A tyrosine on one of the target's loops is the landmark of this site, with an arginine-rich surface and another long loop nearby. The target is a putative bacterial 3-methyladenine DNA glycosylase, and the binder is a helical miniprotein of 85 residues.

Target sequence: MTLDPSASAASGTSRARRSPLAGLTAIPAAFYDRPADVVAREMLGALVVSDIGDVRCVAEIVETEAYVGPEDDASHAAARFGRTARNDPMFGPAGTAYVYRIYGVHWCLNTVTGAEGFGAAVLIRAAVPLAGIEWMRERRPDRPDRDLLRGPGNLARALAVDGTHNRLPMDRPPLWIAAGRGVPDAEVQTGPRIGITRAADWPLRFWVRGDPHVSRTPGGGSRRGG

Starting binder: QSEEFLEGLRRIAKYADRGSRDLLEHILSRARNYNMTPEEAFALFMEEFGDDIPEELAKRLKNLIKDLTNNFTADEILEILEEVQ

In silico complex, binder last:
Amino acid sequence: MTLDPSASAASGTSRARRSPLAGLTAIPAAFYDRPADVVAREMLGALVVSDIGDVRCVAEIVETEAYVGPEDDASHAAARFGRTARNDPMFGPAGTAYVYRIYGVHWCLNTVTGAEGFGAAVLIRAAVPLAGIEWMRERRPDRPDRDLLRGPGNLARALAVDGTHNRLPMDRPPLWIAAGRGVPDAEVQTGPRIGITRAADWPLRFWVRGDPHVSRTPGGGSRRGG
Amino acid sequence: QSEEFLEGLRRIAKYADRGSRDLLEHILSRARNYNMTPEEAFALFMEEFGDDIPEELAKRLKNLIKDLTNNFTADEILEILEEVQ
Repeated sequence: MTLDPSASAASGTSRARRSPLAGLTAIPAAFYDRPADVVAREMLGALVVSDIGDVRCVAEIVETEAYVGPEDDASHAAARFGRTARNDPMFGPAGTAYVYRIYGVHWCLNTVTGAEGFGAAVLIRAAVPLAGIEWMRERRPDRPDRDLLRGPGNLARALAVDGTHNRLPMDRPPLWIAAGRGVPDAEVQTGPRIGITRAADWPLRFWVRGDPHVSRTPGGGSRRGG
Repeated sequence: QSEEFLEGLRRIAKYADRGSRDLLEHILSRARNYNMTPEEAFALFMEEFGDDIPEELAKRLKNLIKDLTNNFTADEILEILEEVQ
């Protein structure tokens, strides 16, 4: 749930020690009301914050994918599908969560982008664990810390994200994005998205160059855009 | 022969739940798009999504993918999966 250190500073008790990342500033919803590819690139270095389960986990986003609207045949919201019960959250307000189950067992966390009704979103694929790492380890036991959030299914599991978080605004607890460091364009790599059959060569995956927390793609640079 | 095998594949795909078809599509598209073996693509998939997949099921999925790709190209398999959607 939401942490509020000022509410816990009651008389006669020692103040709870603040997390080193206390005072995080939520990225406002207006940030997401832009094209998905712009948002996906600019979310690199931002902090995904999970207050789910009354614990706080914080991670720095290092890999994203954009799903850019109805002409994007790889998107759940591609024009050929129309608006369905599954993809309906993608047409919601910018800055809300779209959480979907994939492969029967895993969740993927997306942020909705663009004008309400457009049907575009950013998938968060990988992040660097910064705080609350002990809870991530509990949720993904017997993994090196580097791997806790390395891939979209792993990330959702480590942050305790599931379908109950679908449609939540992402500018406030329990699942939100905070301002982080800027990632210069020279440090950003771009390439094809993972695990899609249509629009396979579109360069809509963005990641921080050389960061070991980015998901692995052996031989992944061999295709020249498709 | 190969026509009988193709018909068997269509029956399996028709009865597979959507999650199983999406999983197979992910692995085969990854192998094709990044010019890697199906085994490499399966290993990368398991790194990203394998936590809840029982070891025995993972072994059977790996063997299934190997058998399919020994008999058919990734494109042929992906076409059949699209047909049953």

The structures and binding effects here are a prediction model's best guesses, and none of them has been measured. Each mutant is compared with the parent, meaning the best design so far, and substitutions are always in the binder.

In simulations of the complex, the N33A mutant is predicted to bind less favorably than the parent. N33, on helix 2, hydrogen-bonds to the backbone of target I196, while alanine only grazes target P192. A methyl group cannot supply that bond, which probably explains the loss.

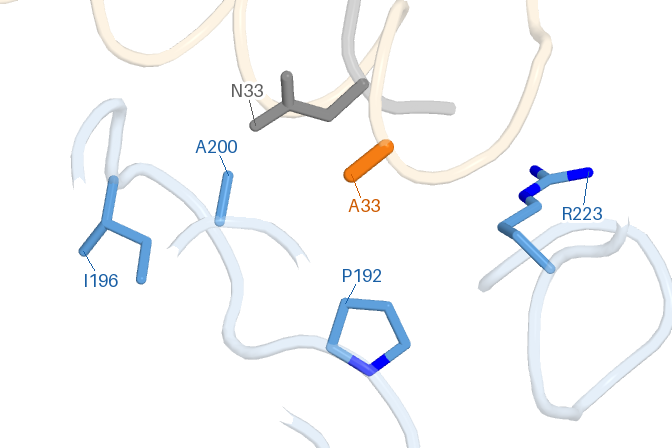
N33A near target P192 and I196, with the old side chain gray, the new one orange and target residues blue. The close-ups each come from a single predicted structure, whose polar contacts are dashed; the description keeps to bonds found in a majority of the models.

Next comes L23I with E25D and F45Y, predicted to be looser than the parent. On helix 2, position 23 still rests against target Y103 and position 25 still skims target T197. On helix 3, Y45 keeps the Y103 contact and adds a hydrogen bond to target H106, but binder F49 loses touch with Y103. Disturbed packing is plausible, though no single substitution can be blamed.

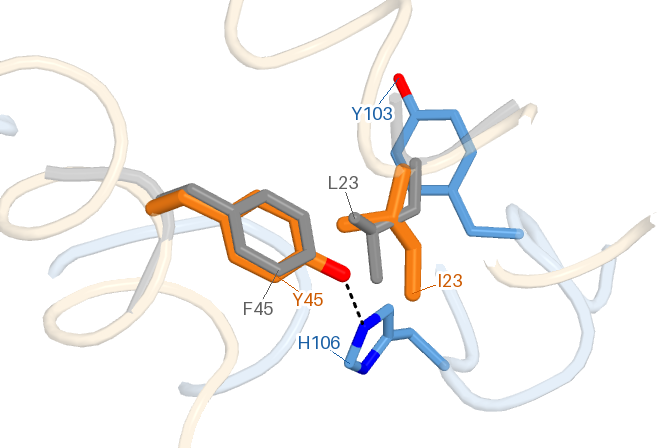
F45Y and L23I with target Y103 and H106.

Our model suggests that E48W severely hinders recognition of the target. E48, on helix 3, forms a salt bridge with target R125, lies against G151 and makes a backbone hydrogen bond with N154. With tryptophan, the model cannot place the binder reliably. Lost charge and added bulk could both contribute.

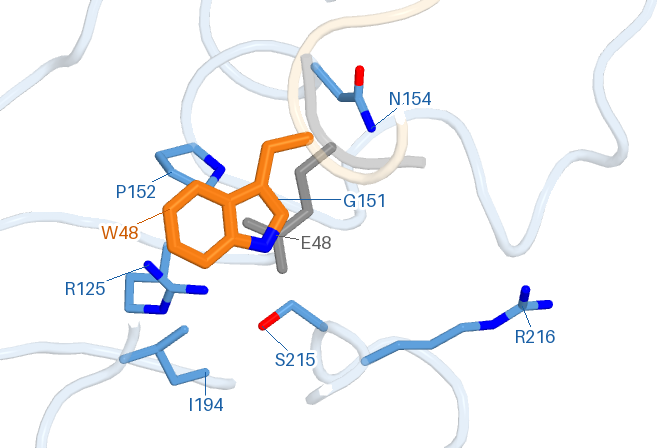
E48W among target R125, G151, N154 and their neighbors.

For the D22E mutant, the predicted strength of binding grows. D22, on helix 2, lies against target Y103. Glutamate keeps that contact and adds a salt bridge to target R86, presumably because its extra methylene provides the reach. This mutant becomes the parent.

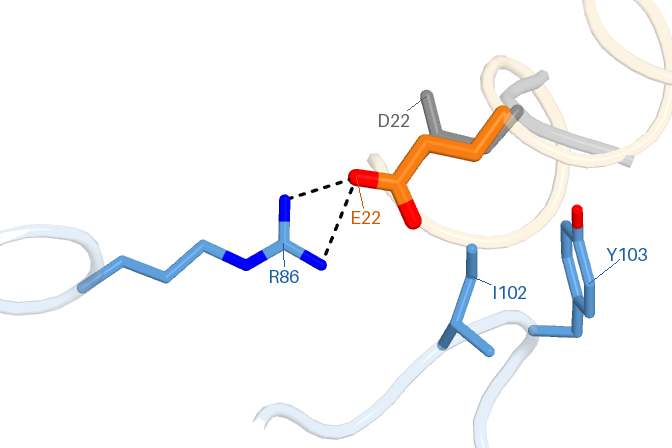
D22E with target R86, I102 and Y103.

With L44Y, computed binding stays put. Leucine and tyrosine at this helix 3 position both sit against target R216 and P218, so the ring seems to fit without offering any advantage. The parent keeps L44.

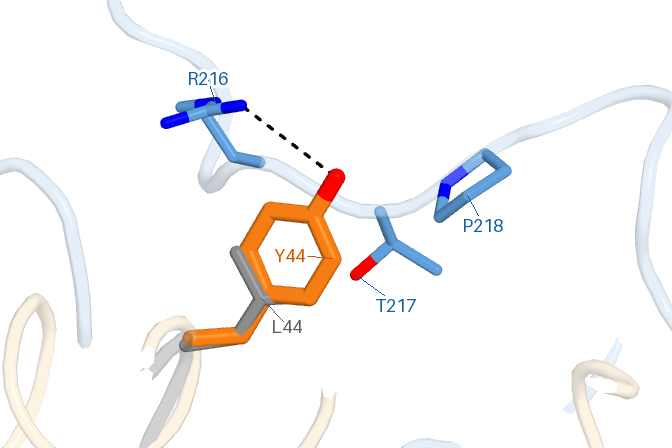
L44Y beside target R216, T217 and P218.

In the modelled complex, the G19A mutant binds about as favorably as the parent. The new methyl on helix 2 turns a glancing contact with target Y103 into real packing, but apparently too little to matter. G19 stays.

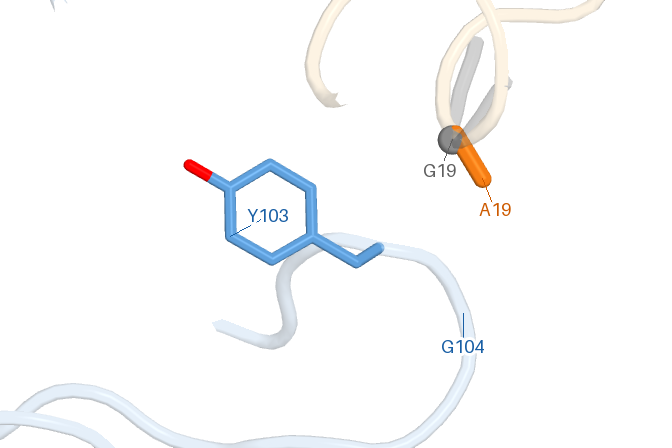
G19A beside target Y103 and G104.

E25Y together with E47Q is probably much looser than the parent, going by the prediction. Y25 adds hydrogen bonds to target T197, which E25 only leaned on, while binder S29 loses contact there. On helix 3, Q47 trades a salt bridge with target R216 for a neutral hydrogen bond. Giving up an acid among so many arginines is a reasonable suspect, but the tyrosine could also be responsible.

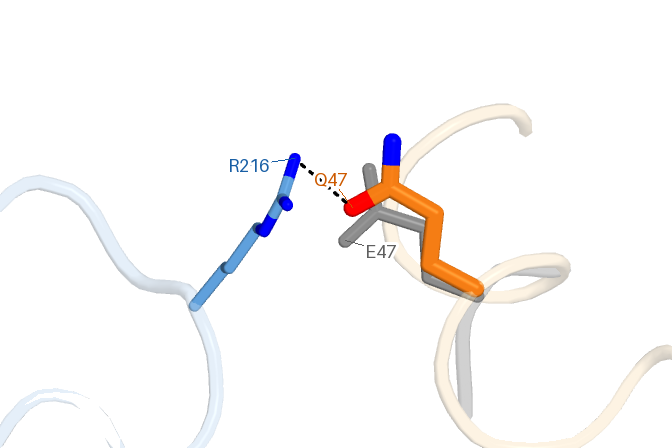
E47Q with target R216.

The model suggests that D51E hinders recognition. D51, in the loop after helix 3, forms salt bridges with target R140, R143 and R157. Glutamate keeps them all, so the local contacts don't explain the drop. Farther off, binder L78 loses target T197, which may mean the longer side chain shifts the binder.

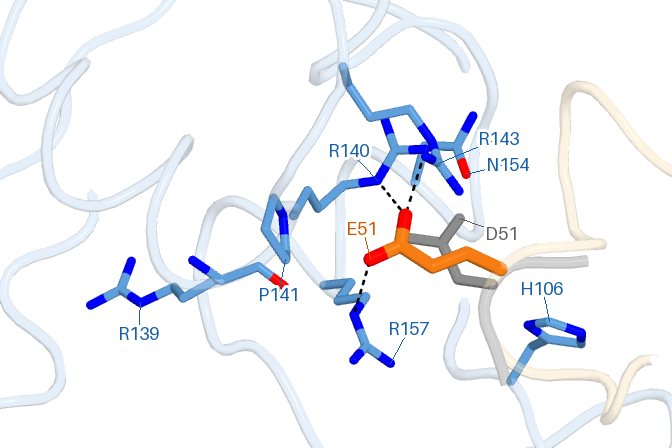
D51E with target R140, R143, R157 and surrounding residues.

For the R18H and M36I mutant, the expected strength of binding holds steady. H18, on helix 2, removes a positive charge from beside target R86 but also most of the contact with it. Loop residue 36 meets target P218 as either methionine or isoleucine. Neither substitution is kept.

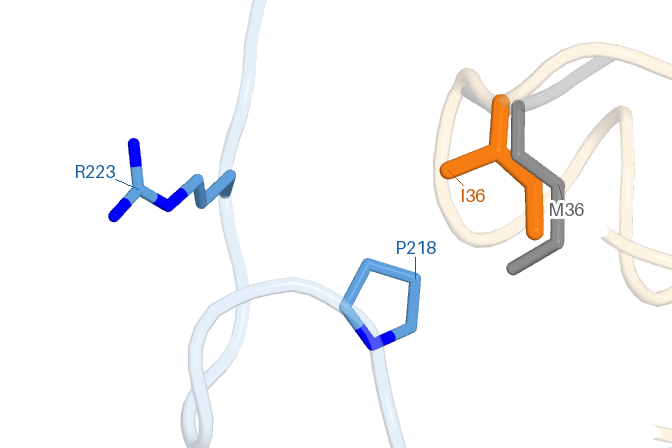
M36I near target P218 and R223.

What happens to predicted binding with L23M and F49N is that it goes up. M23 lies against target Y103 as leucine did. N49, on helix 3, still touches target Y103 and H106, but gives up phenylalanine's contacts with P152 and G153 and its backbone bond to H106. Elsewhere, binder E22 reaches target I102 and E25 hydrogen-bonds to target T197. The helices may seat better with a flexible methionine and one less ring, though the two effects can't be separated. Both substitutions enter the parent.

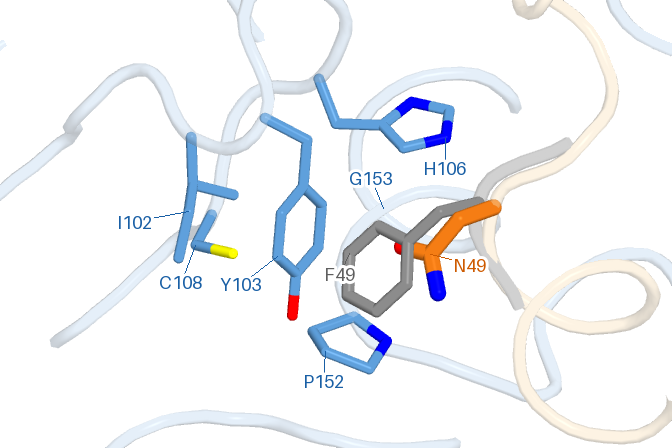
F49N with target Y103, H106, P152, G153 and nearby residues.

In simulations, the F45A mutant is expected to bind far less favorably than the parent. The phenyl ring lies against target Y103, whereas alanine makes no lasting contact with the target. That aromatic packing looks like a major support of the interface.

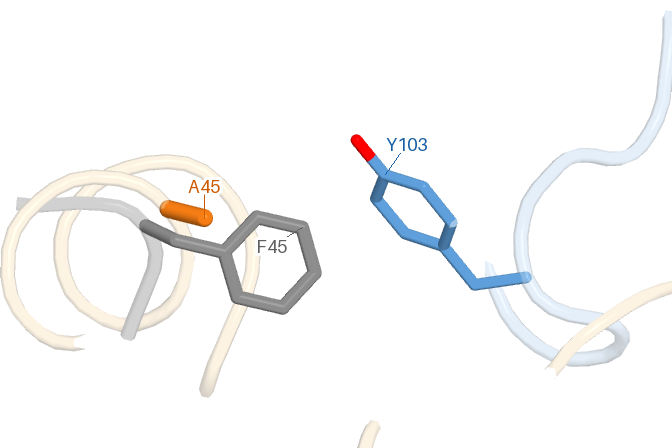
F45A opposite target Y103.

The combination of S29L, E48N and N49M is predicted to be much looser than the parent. In the parent, S29 on helix 2 hydrogen-bonds to the backbone of target I196, E48 pairs with target R125, and N49 touches target Y103 and H106. The mutant has no dependable docking arrangement. Losing the acid at 48 again is suggestive, but the other substitutions cloud the picture.

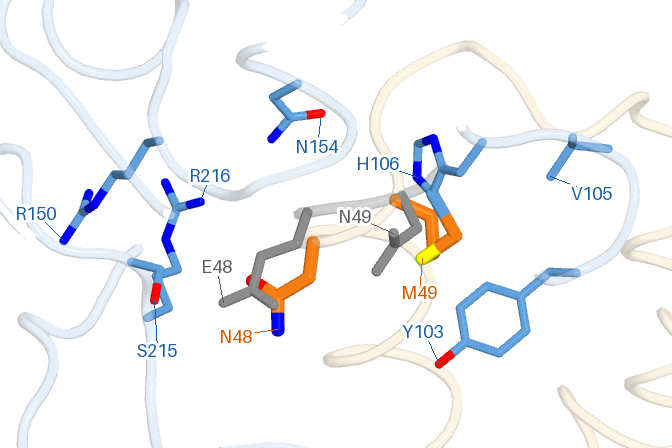
E48N and N49M with target Y103, H106, N154 and their neighbors.

Our model suggests that A16L, D52G and L57R together enhance recognition. Loop residue 16 stays clear of the target, and R57 on helix 4 comes just within reach of target Y103. G52 gives up a salt bridge with target R157 and most of its contact with V105, while neighboring binder D51 gains a backbone hydrogen bond to target H106. Glycine may let this loop settle better, but the credit belongs to the set, which is carried into the parent.

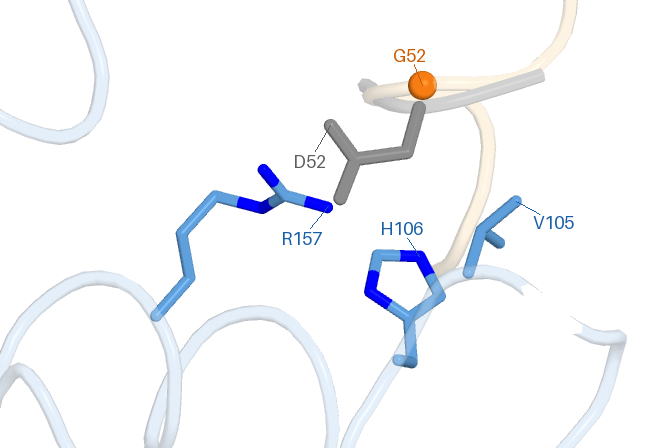
D52G near target V105, H106 and R157.

For the S29A and L44Y mutant, computed binding is essentially unchanged. A29 loses serine's hydrogen bond to target I196 but nestles against G195, I196 and T197. Y44 keeps target R216 and lets go of P218. Since L44Y alone was neutral earlier, the serine hydroxyl may be dispensable. The parent stays as it is.

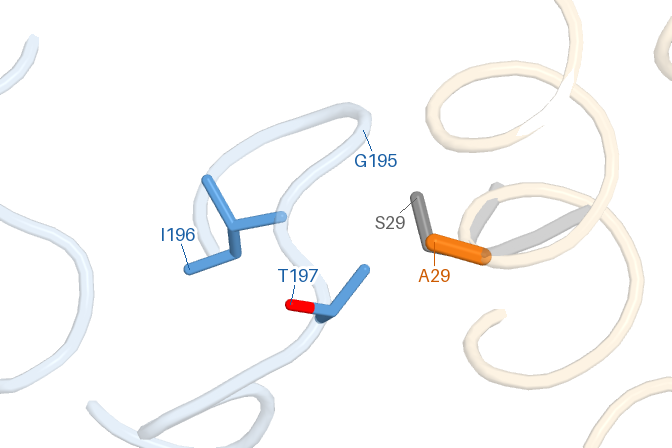
S29A against target G195, I196 and T197.

With E22N and E48P, predicted binding goes down sharply. In the parent, E22 touches target I102 and Y103 and hydrogen-bonds to the Y103 backbone, while E48's backbone bonds to target N154. The model finds no convincing placement for the mutant. Proline could distort helix 3, and the pair also removes two acids facing a basic surface.

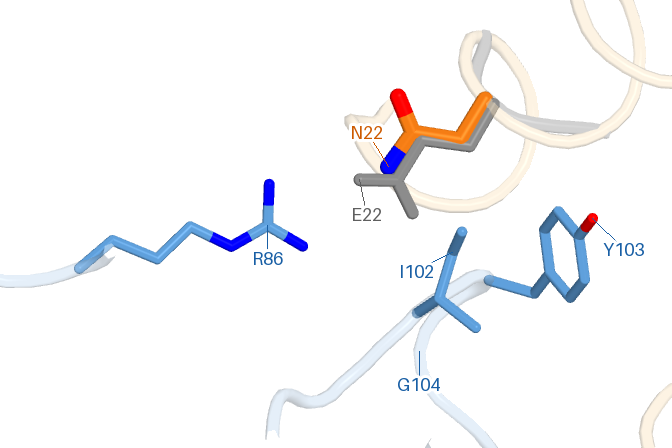
E22N with target R86, I102, Y103 and G104, shown with the mutant laid onto the earlier design's pose.

In the simulated complex, the F45I mutant is predicted to bind less favorably than the parent. Isoleucine still reaches target Y103, but binder N49 loses contact with target H106. A branched aliphatic side chain seems only a partial replacement for the flat ring.

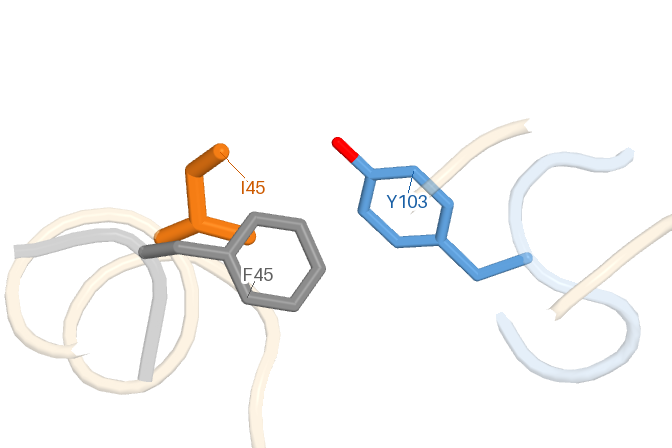
F45I with target Y103.

S29D is probably looser than the parent, according to the model. Aspartate exchanges serine's hydrogen bond to the target I196 backbone for bonds to T197. Because alanine appears to manage without the I196 bond, the likelier cost is fitting a larger, charged group so close to this loop.

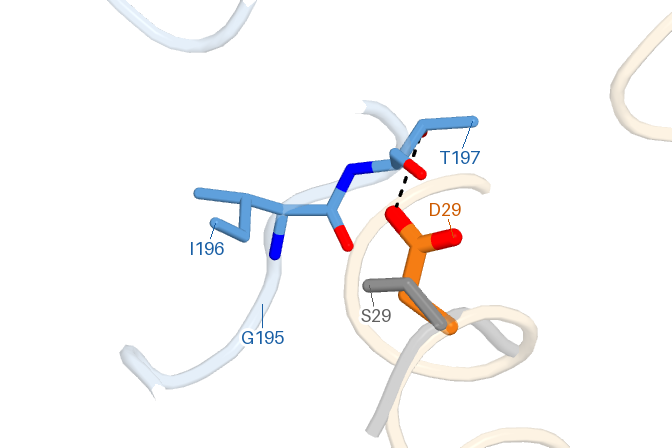
S29D against target G195, I196 and T197.

The best design overall is therefore the one carrying A16L, D22E, L23M, F49N, D52G and L57R. It is predicted to bind far better than the start, with a confidently modelled interface.

Final binder: QSEEFLEGLRRIAKYLDRGSREMLEHILSRARNYNMTPEEAFALFMEENGDGIPEERAKRLKNLIKDLTNNFTADEILEILEEVQ

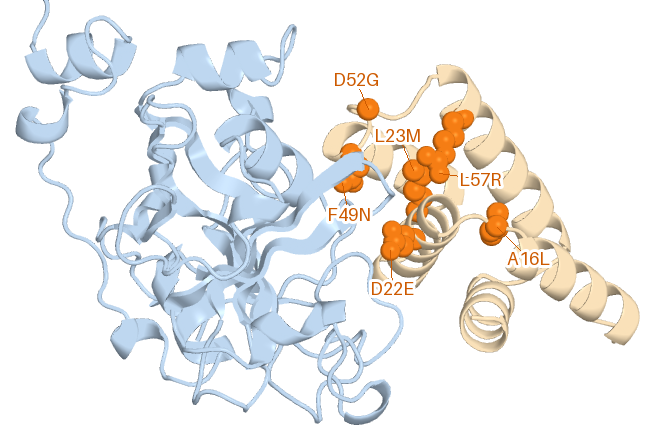
The whole final complex, with the target pale blue, the binder pale orange and side chains that differ from the start as orange spheres.

So what does this target want? Around its Y103, the predictions favor phenylalanine at binder position 45 and glutamate over aspartate at 22, although the final model shows E22 engaging I102 and Y103 without the R86 salt bridge. M23 and N49 are favored as a pair, with H26 hydrogen-bonding to Y103 alongside them.

Along the target loop from P192 to T197, the predictions favor N33 for its bond to the backbone, and a small neutral residue at 29. Binder R30 and Y34 also hold this loop, but were never varied.

Facing the target's arginines, the favored side chains are acids: D51 for R140, R143 and R157, E48 near R125 and N154, and, less certainly, E47 for R150 and R216. Not every acid is needed, since the best design does without D52.

The changes to avoid, on these predictions, are removing the ring at 45, replacing E48, lengthening D51, trimming N33 to alanine and putting aspartate at 29. Extra hydrogen bonds are a poor guide on their own, as several mutants gain them and are still predicted to bind worse.